Scientist: The target is RlpA, a probable bacterial endolytic peptidoglycan transglycosylase: MIRLLLLPLLLSAPVVAESRLLRVVDGAASWYGPGFYGRRTASGETLRQGTMTAAHRTLPFGTRVRVTNLTNGKTVVVRINDRGPHRQHRVIDLAQGAATELKMISDGEVPVRLEVLP

The starting binder is a nanobody: EVQLLESGGGEVQPGGSLRLSCAASGFTISSANMHWYRQAPGKQREWVSTIYSGGSTAYASSVKGRFTISRDNAKNTLYLQMSSLRAEDTAVYYCAKLKTDGGSPDDALYWGQGTLVTVKP

Backbone model:
């Protein structure tokens, strides 16, 4: 029995004993692939159609991010292996596989929520 | 051919309001993501607001709560309602559409000619 189970029923602060605070960011997502397949991403991996990867400006390569398309509620988990996007309001560029799962291919850009996973 | 034509700019006192319009032709604005950008003297062009094809909206932090993006699909026209205007809102305002809405996060945009908004000191 850990002492954290003794916290009062009327806690004003969240109980975070067994979890870490997730970084949550809202912004725009776009997707990329055509013209880039066969090239190396910034991490050195080869970009292939169908990968569940993404570009992010600053997150370490290998970081896993849950991406929710706020227009339809669909979610995907991607791995950061590239750098970008360059436009200020965009927070992530998705490889085509991830964008397909989010049903955003024809939209091109959608509002998203990013949740950085442990 | 995609064309965008901004209008509605002018001079205004601080705290005043203006509505900008952008008449679109060559595509259906309800099927596109539409953007407003602005460029103040000596500064780079900056994003202001987006309305997504599905109707959701987003704003730069500097204008949120003061500006409202909207569209009239029957007129194929994009709007920017600006209120509580400040001197720092002085800029040429551009409406914009990405040339490619799929497969490229590219910066290539169709731009209008811009409309000048001047907020007097």
């Amino acid at each position: 029995m850990i002492r954290l189970l003794l916290l009062p029923l009327l806690l004003s602060a969240p109980v975070v004993a067994e979890s870490r605070l997730l970084r949550v960011v809202d912004g725009a997502a776009s997707w990329y692939g055509p013209g880039f397949y066969g090239r190396r991403t910034a991490s050195g991996e080869t970009l292939r159609q169908g990968t569940m990867t993404a570009a992010h400006r600053t997150l370490p390569f290998g970081t896993r991010v849950r991406v929710t398309n706020l227009t339809n509620g669909k979610t995907v988990v991607v791995r950061i292996n590239d750098r970008g996007p360059h436009r200020q309001h965009r927070v992530i560029d998705l490889a085509q596989g991830a964008a397909t799962e989010l049903k955003m291919i024809s939209d091109g850009e959608v509002p998203v929520r990013l949740e950085v996973l442990p | 051919e995609v064309q965008l034509l901004e209008s509605g700019g002018g001079e205004v006192q601080p705290g005043g309001s203006l509505r900008l319009s952008c008449a679109a032709s060559g595509f259906t604005i309800s099927s596109a993501n539409m953007h407003w950008y602005r460029q103040a003297p000596g500064k780079q062009r900056e994003w202001v607001s987006t309305i997504y094809s599905g109707g959701s909206t987003a704003y730069a932090s500097s204008v949120k709560g003061r500006f409202t993006i909207s569209r009239d699909n029957a007129k194929n026209t994009l709007y920017l309602q600006m209120s509580s205007l400040r001197a720092e809102d002085t800029a040429v305002y551009y409406c914009a559409k990405l040339k490619t809405d799929g497969g490229s996060p590219d910066d290539a945009l169709y731009w209008g000619q811009g409309t000048l908004v001047t907020v007097k000191p």

With each chain numbered sequentially, rather than by an antibody scheme, where do they meet?

Colleague: The structures and binding changes here are all computed, not measured. The binder's Tyr52 lies against target Glu109, Val110 and Pro111, with binder Asn33 nearby. Its framework Trp47 rests on target His89, and CDR3 reaches target Tyr32, Arg87, Arg90 and Asp93.

Scientist: The first trial puts arginine in place of binder Asn33 in CDR1 and tryptophan in place of binder Asp107 in CDR3. The originals hydrogen-bond to target Glu109 and Arg87, respectively. Could this give a tighter predicted hold?

Colleague: No, a far looser one is predicted, with no reliable pose. Either larger side chain might disrupt those bonds, but their effects can't be separated.

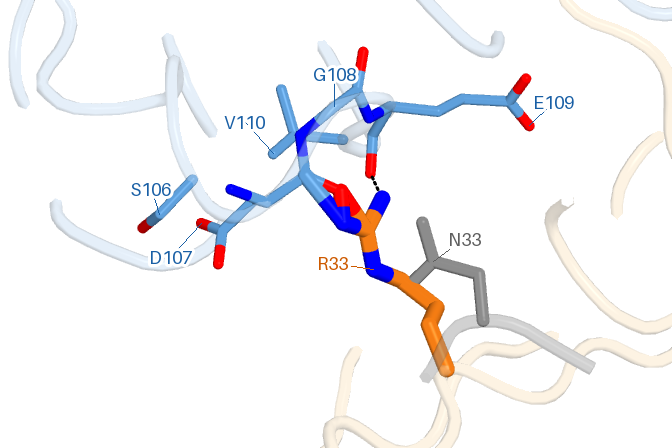
Arginine in place of binder Asn33 near target Glu109, with the old side chain gray, the new one orange and target residues blue. Dashes in these pictures mark polar contacts in a single prediction; the text counts only contacts that most of the models share.

Scientist: Binder Tyr52, in CDR2, hydrogen-bonds to target Glu109 as well as packing there. With tryptophan in its place, is predicted affinity gained or lost?

Colleague: Much is lost in the prediction, and the binder's placement becomes uncertain. The larger ring may fit poorly, and it lacks tyrosine's hydroxyl.

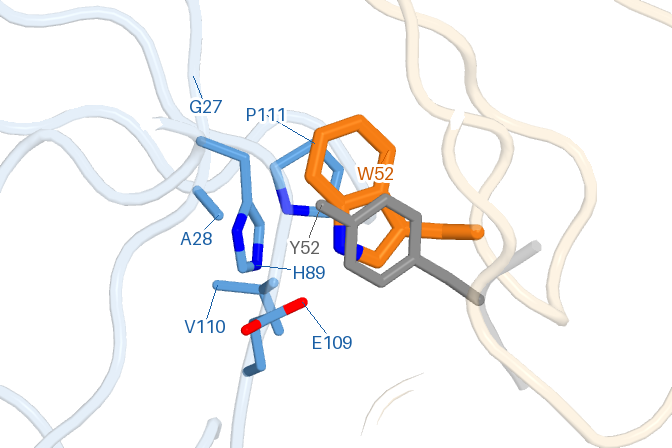
Tryptophan in place of binder Tyr52, near target Glu109, Val110 and Pro111.

Scientist: In CDR3, Gly103 skims target Trp31 through Pro34, and Ser104 grazes Trp31. Do arginine in place of Gly103 and tyrosine in place of Ser104 improve modelled recognition?

Colleague: No, it is predicted to stay about the same, so neither is kept. The arginine rests on target Pro34 and the tyrosine on Tyr32, but added contact brings no evident benefit.

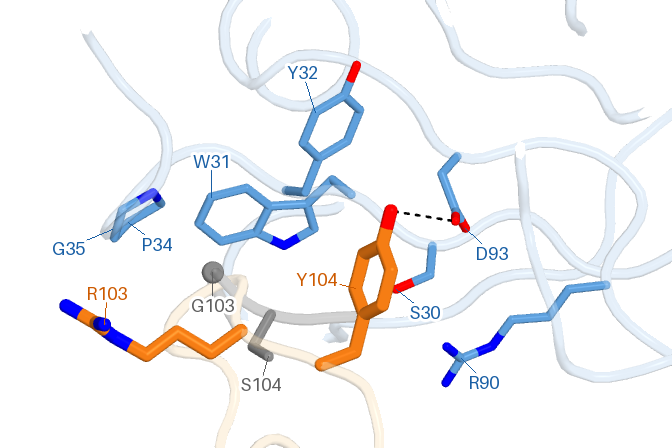
Arginine and tyrosine in place of binder Gly103 and Ser104, near target Trp31, Tyr32 and Pro34.

Scientist: His35, in CDR1, lightly contacts target His89 and Glu109. Is serine in its place expected to harm binding?

Colleague: Yes, it is predicted to be harmful, and no dependable pose emerges. Such light contacts don't explain the loss.

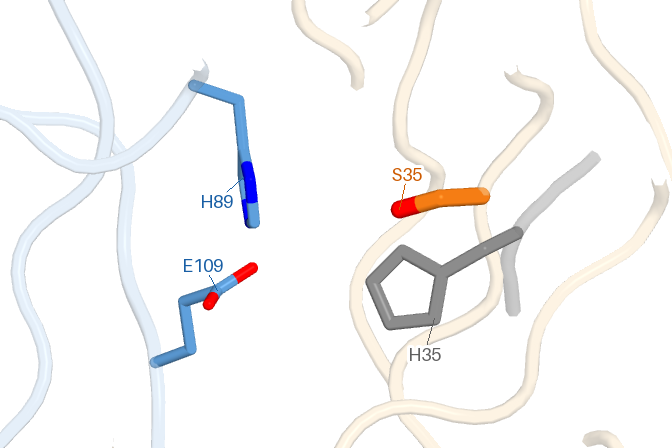
Serine in place of binder His35, near target His89 and Glu109.

Scientist: Leu98, in CDR3, brushes target Arg87, Arg90 and Glu109. Could tryptophan in its place tighten the modelled hold?

Colleague: No, the computed hold is much looser, with no settled pose. A bulky ring probably fits badly among those charged side chains.

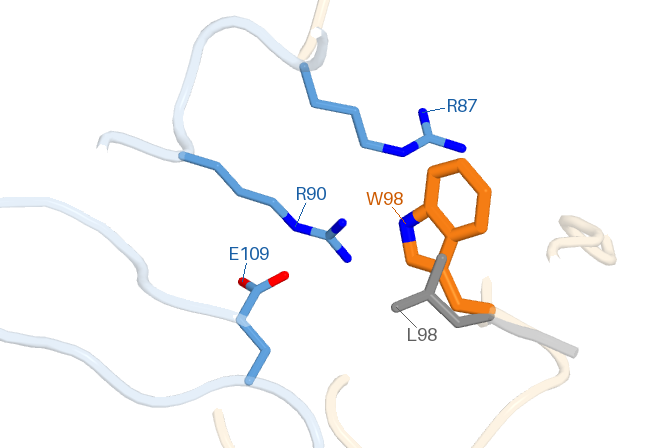
Tryptophan in place of binder Leu98, laid onto the earlier pose near target Arg87, Arg90 and Glu109.

Scientist: Take glutamate in place of that same Leu98, with lysine in place of Ser53, a CDR2 residue lacking steady target contact. Does predicted affinity rise or fall?

Colleague: It rises in the prediction, making this the baseline, the design that further mutations build on. Glu98 forms salt bridges with target Arg87 and Arg90, and Lys53 hydrogen-bonds to the backbone of target Ser106. These plausibly outweigh repulsion between Glu98 and target Glu109, though neither mutation can take sole credit.

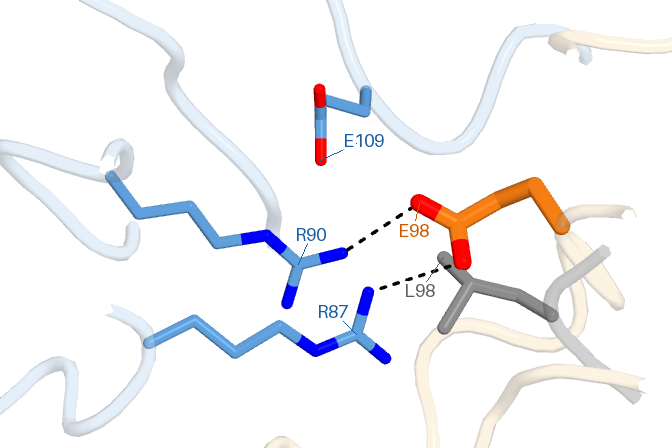
Glutamate in place of binder Leu98, near target Arg87, Arg90 and Glu109.

Scientist: Thr50, in CDR2, just reaches target His89 and Glu109. Does arginine in its place improve predicted recognition?

Colleague: No, modelled recognition worsens sharply, and the pose is unresolved. Despite the nearby negative charge, there may be too little room for arginine.

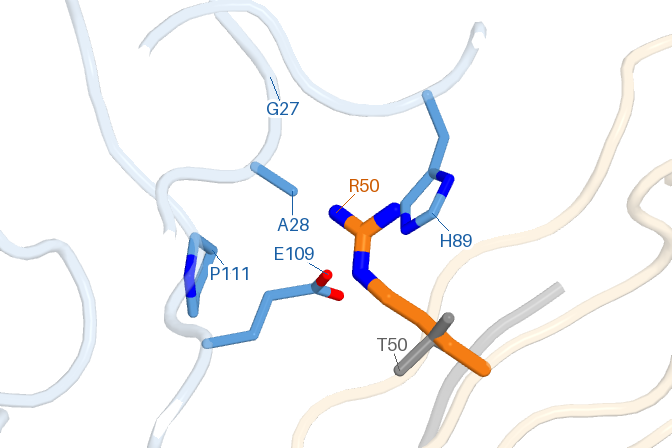
Arginine in place of binder Thr50, near target His89 and Glu109.

Scientist: Is lysine in place of binder Tyr52, which bonds to target Glu109, expected to be harmful?

Colleague: Yes, predicted binding suffers greatly, with no convincing pose. A possible charge pair apparently can't substitute for the ring's packing and hydrogen bond.

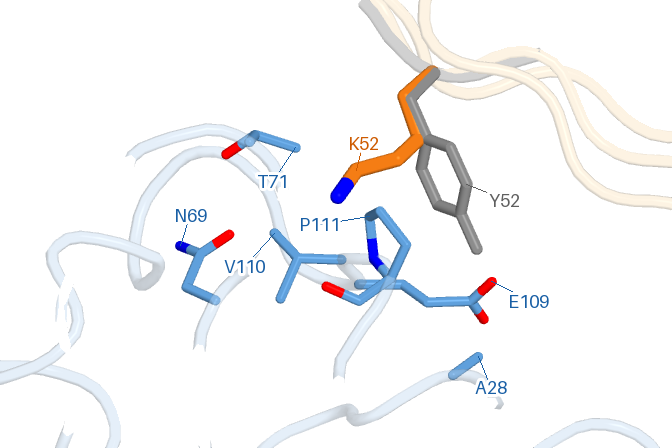
Lysine in place of binder Tyr52, laid onto the earlier pose near target Glu109 and Pro111.

Scientist: Another trial puts methionine in place of that tyrosine and serine in place of CDR3's Asp101, which grazes target Trp31. Could the computed hold tighten?

Colleague: No, it is predicted to loosen greatly, leaving the pose in doubt. Methionine is hydrophobic but has neither ring nor hydroxyl, which may matter, although the serine could contribute too.

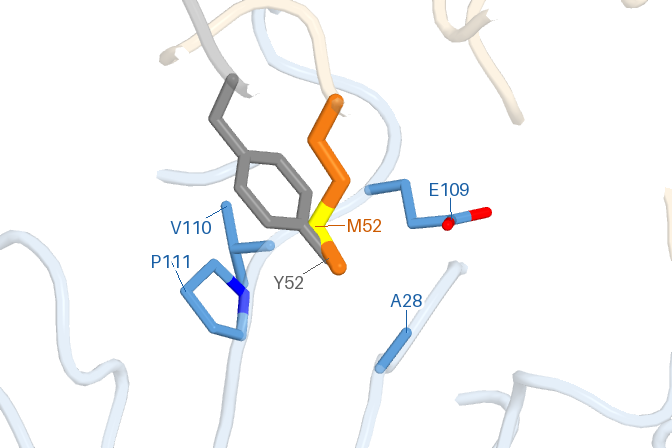
Methionine in place of binder Tyr52, near target Glu109, Val110 and Pro111.

Scientist: What about phenylalanine in place of binder Tyr52, beside target Glu109, with arginine in place of binder Lys53, which bonds to target Ser106? Is modelled affinity gained or lost?

Colleague: A large loss is predicted, without a trustworthy pose. Phenylalanine keeps the ring, so the missing hydroxyl is a suspect, but the accompanying arginine prevents a firm conclusion.

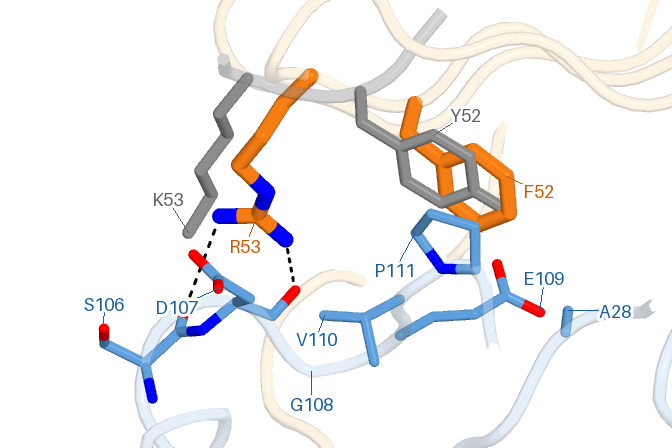
Phenylalanine and arginine in place of binder Tyr52 and Lys53, near target Ser106 through Pro111.

Scientist: Does aspartate in place of binder Tyr52, against target Glu109 through Pro111, improve computed recognition?

Colleague: No, predicted recognition is far worse, with no clear placement. Aspartate probably gives up the packing while bringing a like charge toward target Glu109.

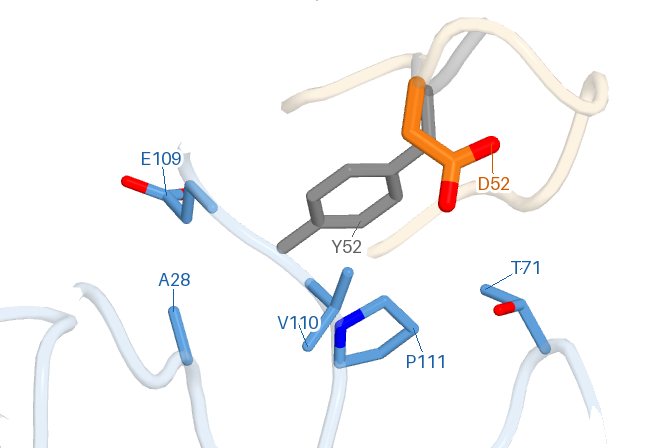
Aspartate in place of binder Tyr52, laid onto the earlier pose near target Glu109 and Pro111.

Scientist: Thr100, in CDR3, leans on the target's Asp107. Is serine in its place expected to hurt binding?

Colleague: No, it is predicted to help, and it joins the baseline. Ser100 makes no lasting target contact, so the contacts leave this gain unexplained.

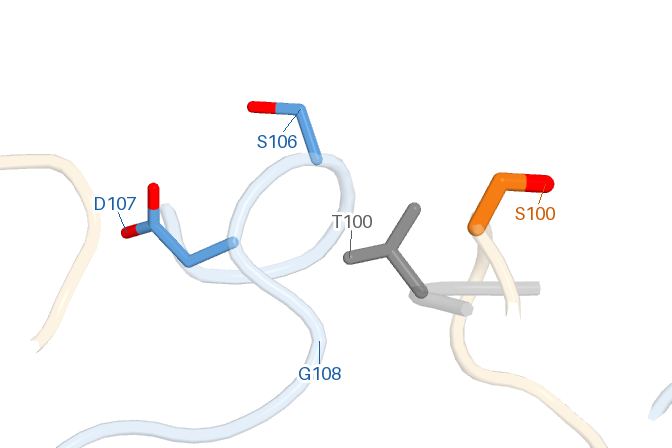
Serine in place of binder Thr100, near target Ser106, Asp107 and Gly108.

Scientist: Pro105, also in CDR3, sits against target Tyr32. Could arginine in its place give a tighter predicted hold?

Colleague: Yes, the modelled hold is tighter, and the mutation is kept. Arg105 lies against target Tyr32 and Phe36, forms salt bridges with Asp82 and Asp93, and hydrogen-bonds to the backbone of Arg83. Binder Gly103 also gains a backbone hydrogen bond with target Gly33. A long, positively charged side chain seems well matched to this aromatic, acidic patch.

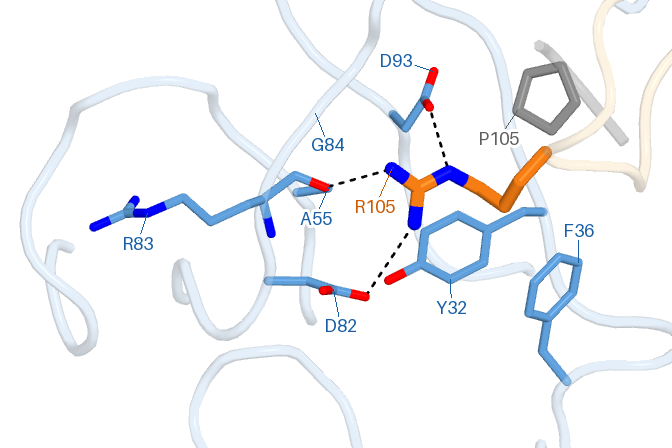
Arginine in place of binder Pro105, with the old binder laid onto the new pose near target Tyr32, Phe36, Asp82 and Asp93.

Scientist: Binder Asn33 now hydrogen-bonds to the backbone of target Asp107, while binder Lys53 touches that residue and bonds to target Ser106. With phenylalanine in place of Asn33 and proline in place of Lys53, does predicted affinity rise or fall?

Colleague: It falls steeply in the prediction, and no pose is credible. Neither new side chain can donate a hydrogen bond, and proline may distort CDR2, so either could be responsible.

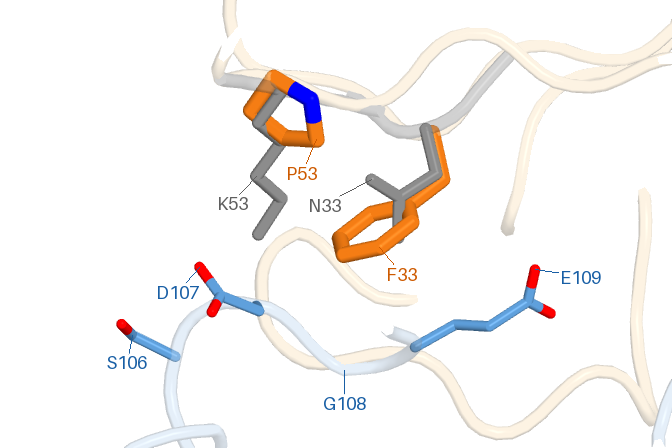
Phenylalanine and proline in place of binder Asn33 and Lys53, laid onto the earlier pose near target Ser106 and Asp107.

Scientist: Does histidine alone in place of binder Asn33, the partner of target Asp107, improve modelled recognition?

Colleague: No, predicted recognition is far worse. Histidine bonds to the backbones of target Asp107 and Glu109, and binder Trp47 gains a backbone hydrogen bond to target Gln88, but binder Gly103 loses its bond with target Gly33. Accommodating the ring may shift the binder at CDR3's expense.

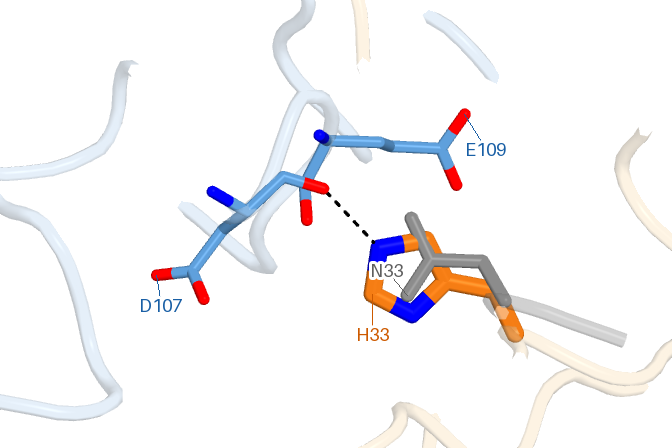
Histidine in place of binder Asn33, near target Asp107 and Glu109.

Scientist: Binder Gly103 pairs backbone to backbone with target Trp31 and Gly33, and binder Arg105 bridges target Asp82 and Asp93. Are phenylalanine in place of Gly103 and aspartate in place of Arg105 expected to be harmful?

Colleague: Yes, predicted binding weakens, so the baseline stands. Phe103 lies against target Trp31, Gly33 and Pro34 without the backbone bonds, and Asp105 retains only the contact with target Phe36. Lost hydrogen bonds and reversed charge may both contribute.

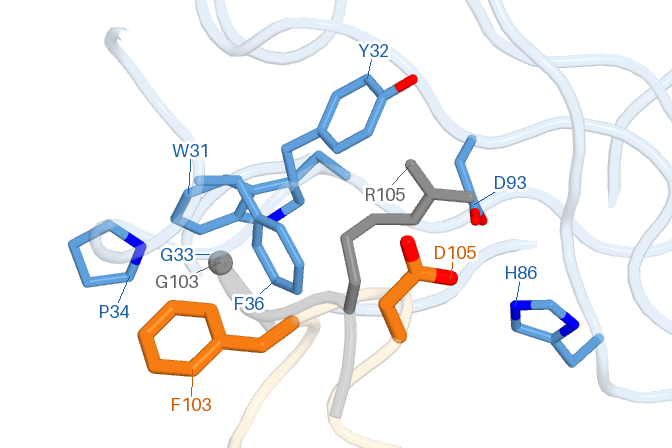
Phenylalanine and aspartate in place of binder Gly103 and Arg105, near target Trp31, Gly33, Phe36 and Asp93.

Scientist: Which design ranks best overall?

Colleague: The one carrying Lys53, Glu98, Ser100 and Arg105, predicted to bind far better than the start, with a confidently modelled interface: EVQLLESGGGEVQPGGSLRLSCAASGFTISSANMHWYRQAPGKQREWVSTIYKGGSTAYASSVKGRFTISRDNAKNTLYLQMSSLRAEDTAVYYCAKEKSDGGSRDDALYWGQGTLVTVKP

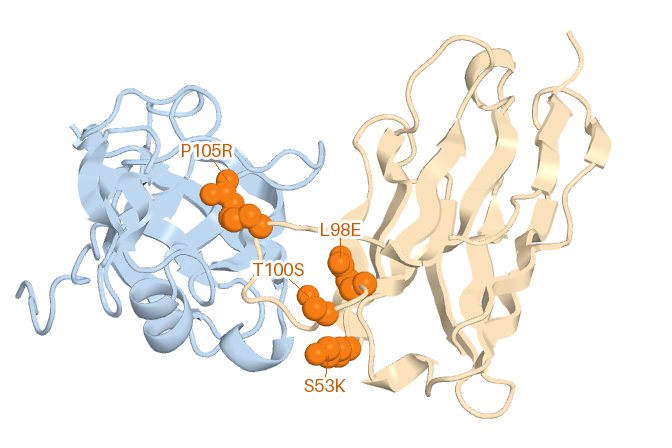
The whole final complex, with the target pale blue, the binder pale orange and side chains that differ from the start as orange spheres.

Scientist: So what does this target want from a binder?

Colleague: The predictions favor complementary charges in CDR3: arginine at 105 for target Asp82, Asp93 and the neighboring rings, and glutamate at 98 for target Arg87 and Arg90. That glutamate's benefit is seen only together with lysine at 53, which reaches the target's backbone. Serine is preferred to threonine at 100, for unclear reasons.

They also favor keeping binder Tyr52, whose ring and hydroxyl appear to suit target Glu109 through Pro111, and the compact, polar Asn33. The binder's Trp47 and Leu109 supply packing, and its Gly103 and Asp107 supply backbone hydrogen bonds. They argue against replacing Tyr52, putting larger residues at 33, arginine at 50 or tryptophan at 98, shrinking His35 to serine, and combining phenylalanine at 103 with a negative charge at 105.